# Side-chain recognition of a SEC-C domain-containing protein by a minibinder

The target was a SEC-C domain-containing protein from Eubacteriaceae.

Target sequence: MSLYADWKQTIEDNSQTAAGQRAFWDGFCEREKHIYEDLLGRQEARVTGTVAAFAKKYAMPETEILGFLDGISESLTNAPPTLDEVTADREWILDIDWEKLYWNMVKVPAPWLYELPQWEGILSADRRKAIYKKCRARNTVIKEQKVGRNDPCPCGSGKKYKKCCGRI

Starting binder sequence: MSKEELPEEAREILERIARKNPPKDPEGFYNFFPQMPLAAKDYDRPEFFYIAYRGVKLYGVEDDPEVLDDLEELVSALMRRR

Co-folded model of the target and the binder:
Amino acid sequence: MSLYADWKQTIEDNSQTAAGQRAFWDGFCEREKHIYEDLLGRQEARVTGTVAAFAKKYAMPETEILGFLDGISESLTNAPPTLDEVTADREWILDIDWEKLYWNMVKVPAPWLYELPQWEGILSADRRKAIYKKCRARNTVIKEQKVGRNDPCPCGSGKKYKKCCGRI
Amino acid sequence: MSKEELPEEAREILERIARKNPPKDPEGFYNFFPQMPLAAKDYDRPEFFYIAYRGVKLYGVEDDPEVLDDLEELVSALMRRR
């Protein structure tokens, strides 16, 4: 069974109660955020490592490093590791594309990641704002309230949507 | 089995996601999302969406714009049960 299969099993094992599920995701998200704080603070786009080394460095289970690798996999200029083939000692290289990474953090959205202050050393405020606007606008036509024409208008007027805010 | 515990609306959306982008791990995919209602009581929407998004990716559904839109609908349906 691969470390990636063990990561999936960990999620399932920690989803048996509401409290357990909350504790698991809160812990993982905080630990994953610490990885990003360090990577962004160092500003080095090329990162080499092994699961064992990262687990030790960030005080995380090895399975959670697979969660991190899965999360960053679409934000690279190089081919991502094949997650099912990653072992504790296998070396991998992450060539981080900072603009893809920022885009993907906004896309999710993960404000606890894309609002990290360490971004100031990597992408200008103007560039971050441009990426944010483009990413959030990509589904403008589809990004809509689910308000029917005859539903009460969400503005609180008491009129039907079609006769108030839905008049175009 | 677990997907039978979902509200009708949520189940229909989940099946729509799977038709548009067949998961590479269908058993895991259909087992993961019924467990999401357990977490919904404890999270705000961005955090709940993050967990749902990680599930989509984990079980091998391609993360294209149509999947993300369907995922927004799924999250809305799941959170309305809270």

All structures and outcomes here were computed, so each comparison rested on a prediction rather than an assay.

## The binder's third helix and its neighbours

The first mutation was tyrosine 53 to glutamine. In the binder's third helix, Tyr53 had packed against the target's Val108. Given this mutation, the variant was expected to fall far short of the starting design in binding. No reliable pose emerged, perhaps because a smaller, polar side chain could not cover the valine as the ring had.

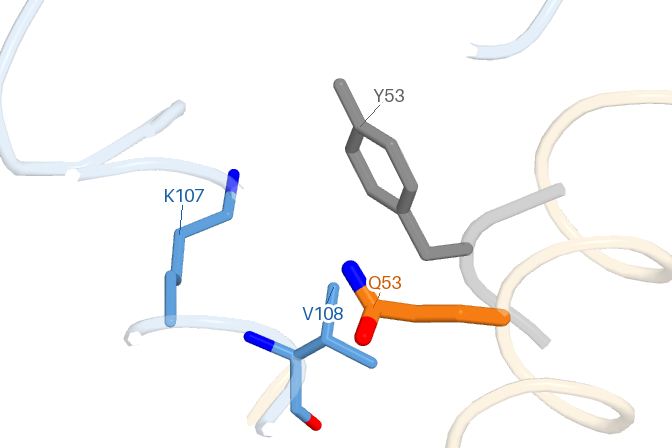
Tyrosine 53 to glutamine near the target's Lys107 and Val108, with the old side chain gray, the new one orange and target residues blue. The close-ups each come from a single predicted structure, whose polar contacts are dashed; a bond that most other predictions lack is treated as absent in the text.

One turn along, lysine 57 was changed to tyrosine. The lysine had formed a salt bridge with the target's Glu74 and hydrogen bonds to its Ser73 and Asp70 backbone. The variant was predicted to bind about as well as the running best and was not kept. Tyr57 found no consistent partner, but the binder took a different pose, so the tie did not establish that the lysine was dispensable in the original one.

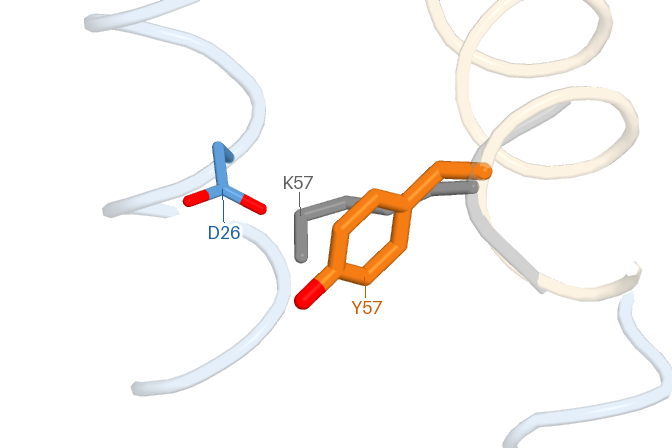
Lysine 57 to tyrosine, with the old binder laid onto the new pose and the target's Asp26 drawn.

The mutation of tyrosine 50 to valine replaced a ring that packed against the target's Cys29, Val108 and Trp112 and hydrogen-bonded to its Glu32. It left a much weaker binder in the prediction, with no dependable pose. Valine was probably too short to span these residues, and it lacked a hydroxyl for the glutamate.

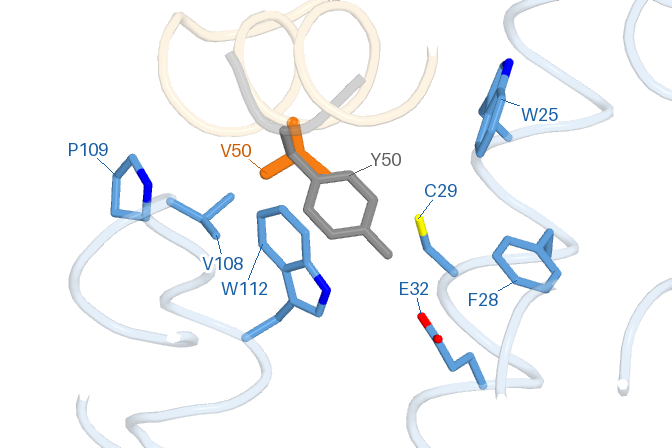
Tyrosine 50 to valine among target residues including Cys29, Glu32, Val108 and Trp112.

Isoleucine 51 to methionine was combined with arginine 54 to lysine. Both original residues lay against the target's Trp25, and the arginine also packed on its Phe28, formed a salt bridge with Glu32 and hydrogen-bonded to the Gly67 backbone. The computed consequence for complex formation was a large loss, and the pose was uncertain. Lysine kept the charge but lacked arginine's flat guanidinium group, which may have mattered, although the methionine could also have been responsible.

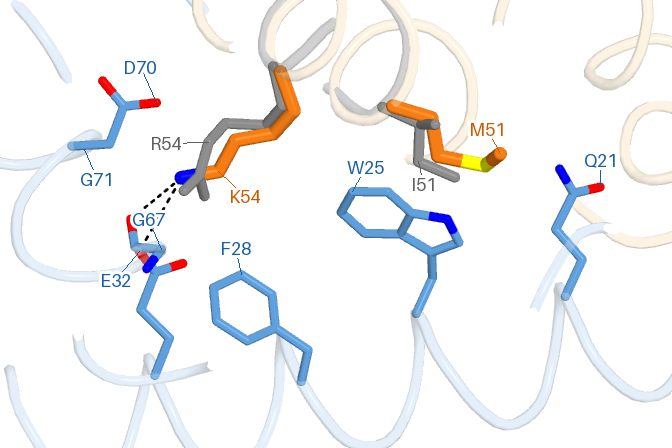
Isoleucine 51 to methionine and arginine 54 to lysine near the target's Trp25, Phe28, Glu32 and Gly67.

Arginine 54 to histidine was then paired with glutamate 73 to arginine, in the fourth helix, where the glutamate had only grazed the target's Lys146. This variant was expected to fall well below the running best, and it yielded no trustworthy pose. Histidine, shorter and mostly uncharged, seemed unlikely to reproduce the contacts of Arg54, but its effect was not isolated.

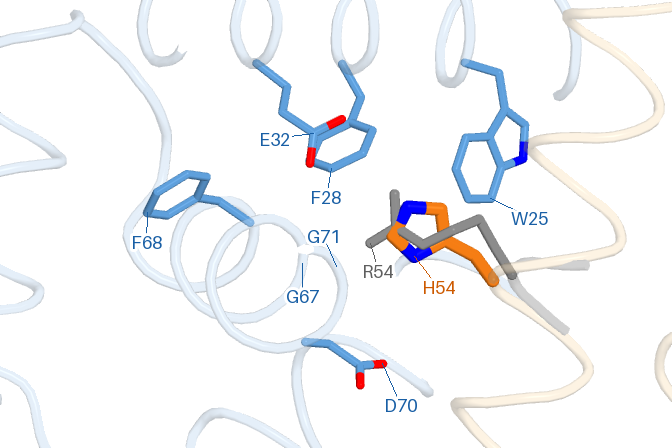
Arginine 54 to histidine near the target's Trp25, Phe28, Glu32 and Gly67.

Another variant joined phenylalanine 32 to valine, in the second helix, with tyrosine 43 to valine, in the following loop. The rings had rested on the target's Ile11 and Arg22, respectively. Binding was predicted to be far worse, and the complex could not be placed reliably. Lost packing surface was a plausible cause, though the share of each mutation was unknown.

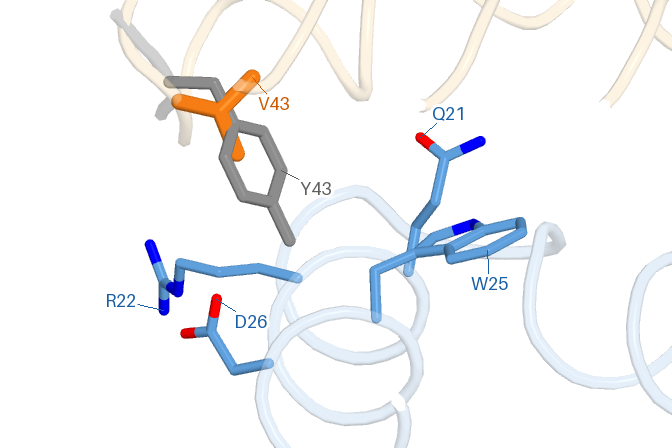
Tyrosine 43 to valine near the target's Arg22, Trp25 and Asp26, with the variant laid onto the earlier design's pose.

## The binder's fourth helix

Leucine 68, which packed against the target's Lys107, was changed to methionine. The mutation made for a stronger binder in the model, and this variant became the running best. Met68 only brushed the target's Lys107 and Val108, while the binder's Asp69 lost its packing on the target's Ile142. The flexible methionine may have fitted more easily, but the contacts did not explain the gain.

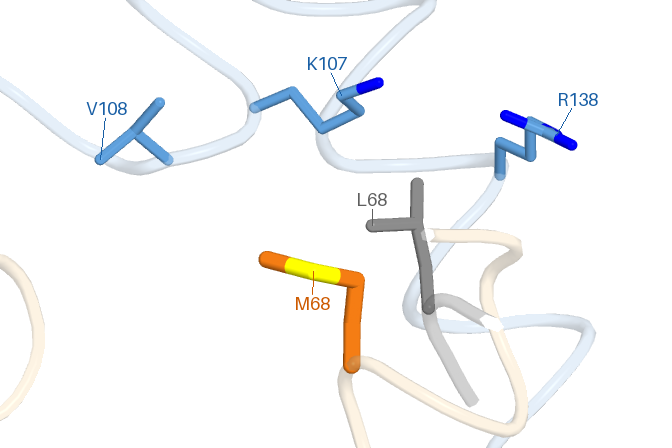
Leucine 68 to methionine near the target's Lys107, Val108 and Arg138.

Glutamate 66 to isoleucine altered a position with no regular target contact. The predicted consequence was a loss in binding. Ile66 also stayed clear of the target, and the binder's Tyr50 regained packing on the target's Val108, so the contacts offered no explanation. A branched, nonpolar residue may have suited the binder's own helix less well.

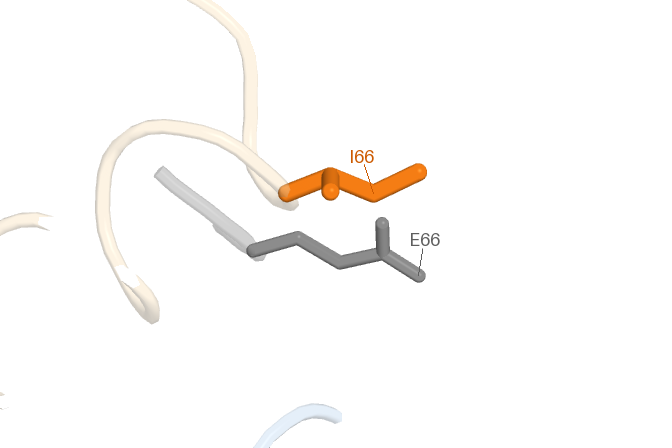
Glutamate 66 to isoleucine, with no target residue close enough to be drawn.

## Around the target's Trp25 and Val108

Isoleucine 51, the binder residue resting on the target's Trp25, was next changed to tyrosine. The variant was expected to fall far short of the running best. Tyr51 still packed on Trp25 and added packing and a hydrogen bond with the target's Gln21, and new contacts appeared elsewhere with its Pro111 and Lys143. However, the binder's Arg54 lost its packing on the target's Phe28, suggesting that the larger ring disturbed a closely fitted neighbour.

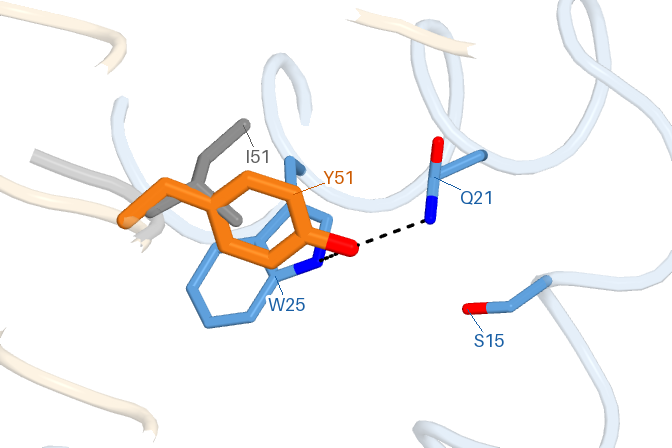
Isoleucine 51 to tyrosine near the target's Ser15, Gln21 and Trp25.

Phenylalanine 49 to arginine replaced another of the rings against the target's Val108. This variant probably bound worse, according to the prediction. Arg49 hydrogen-bonded to the Val108 backbone, but the pose shifted: the binder's Asp25 lost its salt bridge to the target's Lys8, and its Gln35 lost hydrogen bonds to the target's Ser15 and Gln21. A polar contact was apparently a poor exchange for nonpolar packing here.

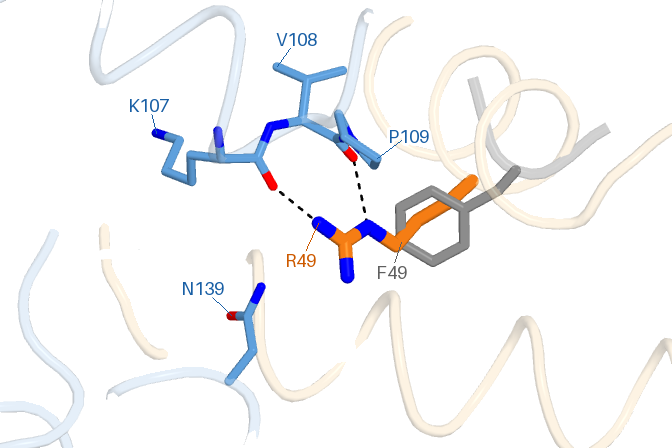
Phenylalanine 49 to arginine near the target's Lys107, Val108, Pro109 and Asn139.

Isoleucine 51 to valine shortened the side chain lying on the target's Trp25. It left the binder weaker in the prediction. Val51 kept that contact and the binder's Tyr59 gained a hydrogen bond to the target's Glu12, but the backbone of the binder's Ala39 lost its bond to the target's Gln21. Since larger and smaller replacements had each fared worse, the site seemed to favor isoleucine's size and shape.

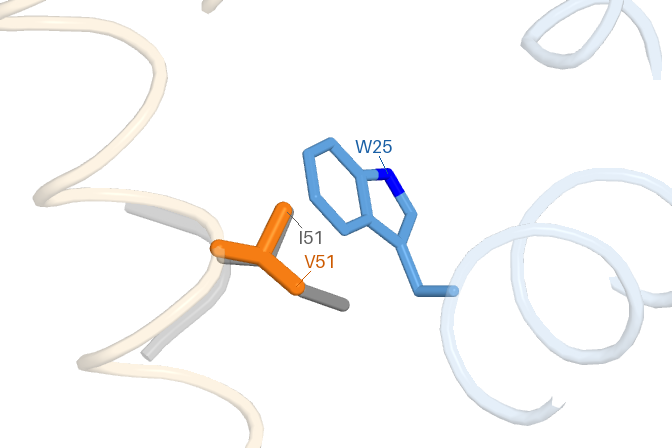
Isoleucine 51 to valine beside the target's Trp25.

Leucine 38 to lysine was combined with glutamate 47 to arginine. The leucine, in the second helix, had packed on the target's Ala18, and the glutamate, in the third, had formed a salt bridge with its Arg22. The computed consequence was a gain in binding, and both mutations entered the running best.

Lys38 kept the Ala18 contact and hydrogen-bonded to the backbone of the target's Ser15 and Gln16. Arg47 paired with the target's Asp26 and packed on its Cys29 and Trp112, while the binder's Asp42 took over the salt bridge to Arg22. Hydrogen bonds to the target from the binder's Gln35 and Leu58 were lost. Each new side chain offered a long stem for packing and a charged tip, which could explain the gain, but neither was tested alone.

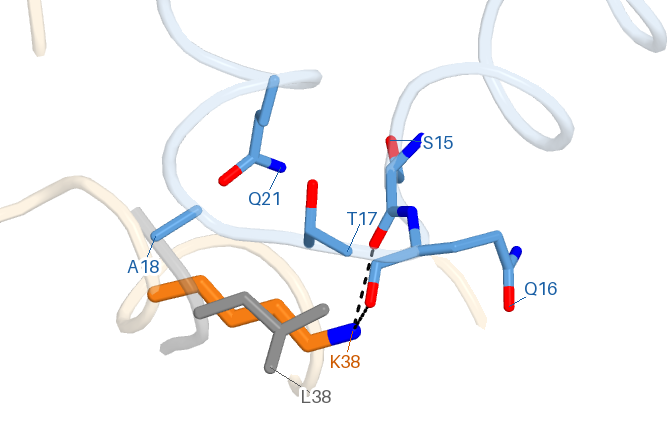
Leucine 38 to lysine near the target's Ser15, Gln16, Thr17, Ala18 and Gln21.

Tyrosine 53, by now packed against the target's Lys107 as well as Val108, was changed to glutamate. The variant was expected to fall well short of the running best. Despite the nearby lysine, Glu53 made no lasting contact. The pose moved, and the binder's Gln35 and Lys38 lost hydrogen bonds to the target. As with glutamine, the likely cause was removal of the ring from a nonpolar patch.

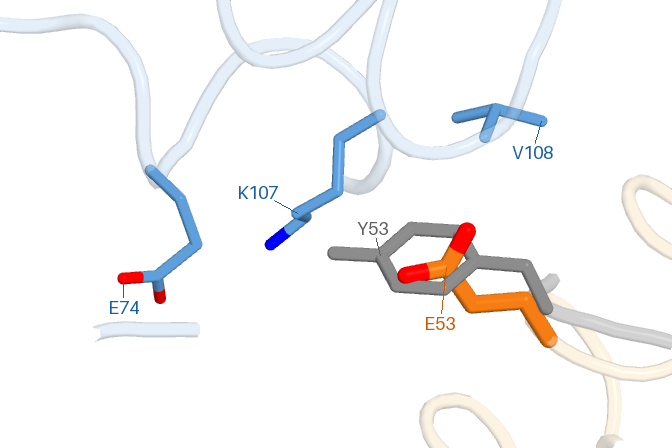
Tyrosine 53 to glutamate near the target's Glu74, Lys107 and Val108.

## The target's first helix and the polar rim

Leucine 58 to phenylalanine enlarged a third-helix residue that packed against the target's Tyr4, Lys8 and Ile11. The variant was predicted to bind worse. Phe58 kept those contacts and reached the target's Trp7, but the binder's Gln35 and Lys38 lost hydrogen bonds to the target's Gln21, Ser15 and Gln16. The added bulk may have kept the surfaces from settling together.

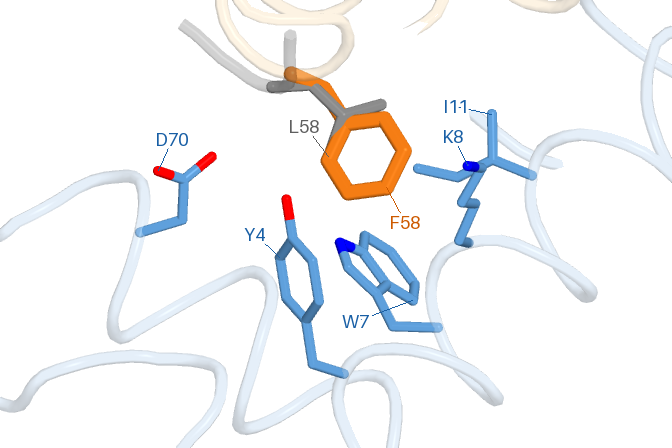
Leucine 58 to phenylalanine near the target's Tyr4, Trp7, Lys8 and Ile11.

Aspartate 63, in a binder loop, was changed to tyrosine. It had formed a salt bridge with the target's Lys107 while lying close to the like charge of its Glu74. The mutation left a far weaker binder in the model. Tyr63 scarcely reached Lys107, although the binder's Lys57 gained polar contacts with the target's Asp70 and Ser73. The salt bridge had apparently been worth more than relief from the repulsion.

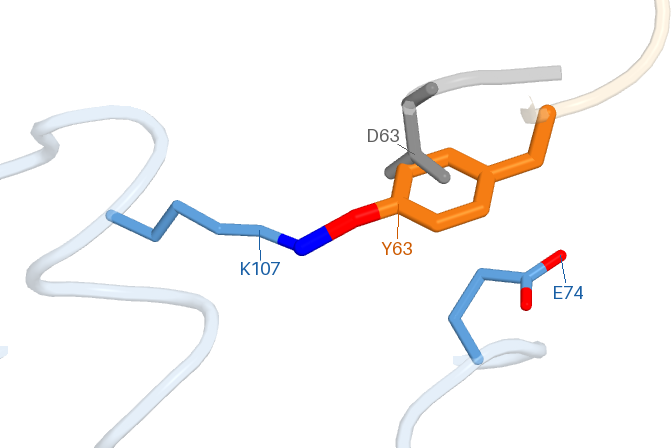
Aspartate 63 to tyrosine near the target's Glu74 and Lys107.

Leucine 58 to alanine cut back the side chain that met the target's Tyr4, Lys8 and Ile11. The predicted consequence was a large gain in binding, and the variant became the running best. Ala58 gave up that packing and hydrogen-bonded through its backbone to Tyr4. The pose shifted, and the binder's Phe32 gained packing on the target's Trp25 and a backbone hydrogen bond to its Gln21.

The gain came even though the binder's Asp25 and Gln35 lost contacts and its Glu27 approached the like-charged target Glu12. Together with the phenylalanine result, this suggested that bulk at position 58 obstructed a better overall fit.

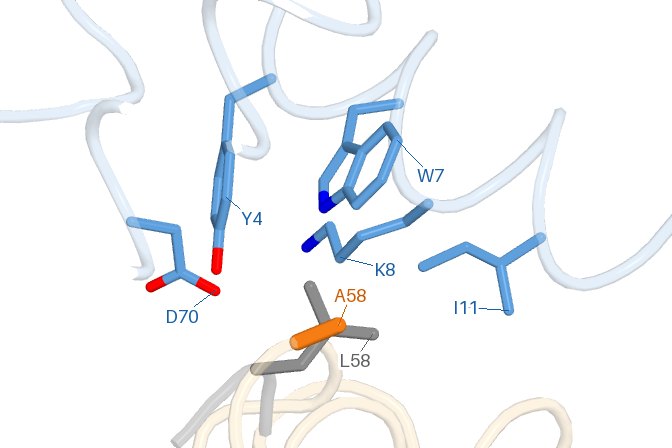
Leucine 58 to alanine near the target's Tyr4, Trp7, Lys8 and Ile11.

Tyrosine 43 to leucine replaced a loop residue that packed on the target's Arg22 and hydrogen-bonded to its Asp26. The variant was expected to roughly equal the running best and was not retained. Leu43 kept the packing without the hydrogen bond, and the binder's Lys57 lost a salt bridge to the target's Asp70. A sufficiently large nonpolar side chain seemed adequate here, although the earlier valine had never been tested alone.

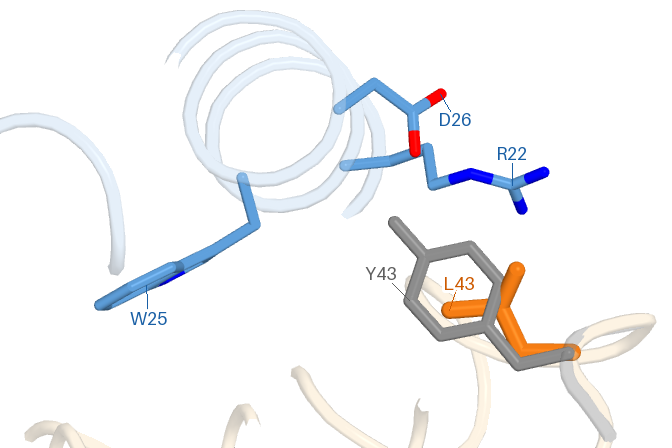
Tyrosine 43 to leucine near the target's Arg22, Trp25 and Asp26.

Aspartate 69 to glutamate lengthened a fourth-helix residue that only skimmed the target's Ile142. The variant probably bound about equally, by the prediction, and was not kept. Glu69 had no consistent target contact, as might be expected of a conservative change at the margin.

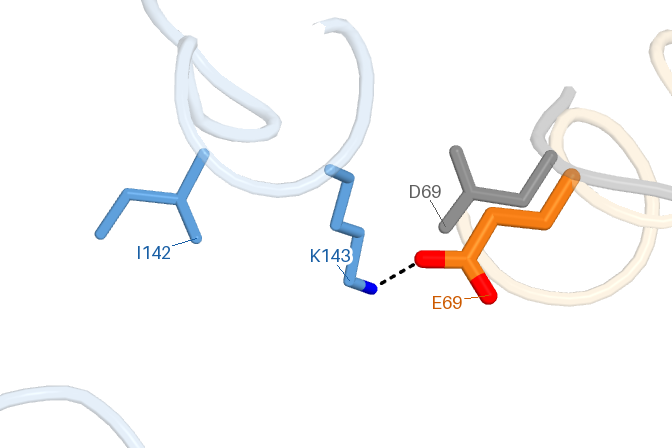
Aspartate 69 to glutamate near the target's Ile142 and Lys143.

## The interface as a whole

The best design carried leucine 38 to lysine, glutamate 47 to arginine, leucine 58 to alanine and leucine 68 to methionine. It was predicted to bind far better than the starting design, and its interface was modelled with confidence.

Final binder sequence: MSKEELPEEAREILERIARKNPPKDPEGFYNFFPQMPKAAKDYDRPRFFYIAYRGVKAYGVEDDPEVMDDLEELVSALMRRR

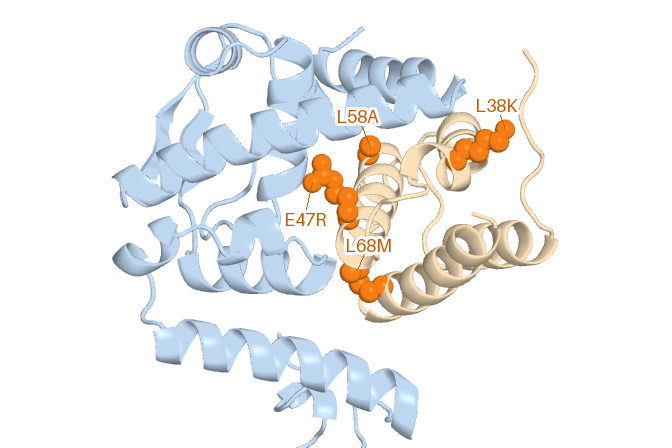
The whole final complex, with the target pale blue, the binder pale orange and the side chains that differ from the start as orange spheres.

The predictions favored an interface carried by the binder's third helix. Aromatic side chains at positions 49, 50 and 53 covered the target's Val108 and its surroundings, with Tyr50 also reaching the target's Trp112 and Glu32. Isoleucine at 51 suited the target's Trp25. Arginine at 54 combined aromatic packing with a salt bridge to the target's Glu32, though it was only ever replaced alongside another mutation, as was the binder's Phe32.

Around this core, the predictions favored a small residue at 58, an acidic one at 63 facing the target's Lys107, methionine at 68, and lysine at 38 together with arginine at 47. Positions 43 and 69 tolerated leucine and glutamate, respectively. The changes to avoid were small or polar replacements for the core rings, resizing Ile51, adding bulk at 58, removing the charge at 63 and placing isoleucine at 66. Extra contacts at a mutated position were no guarantee of better predicted binding when the fit suffered elsewhere.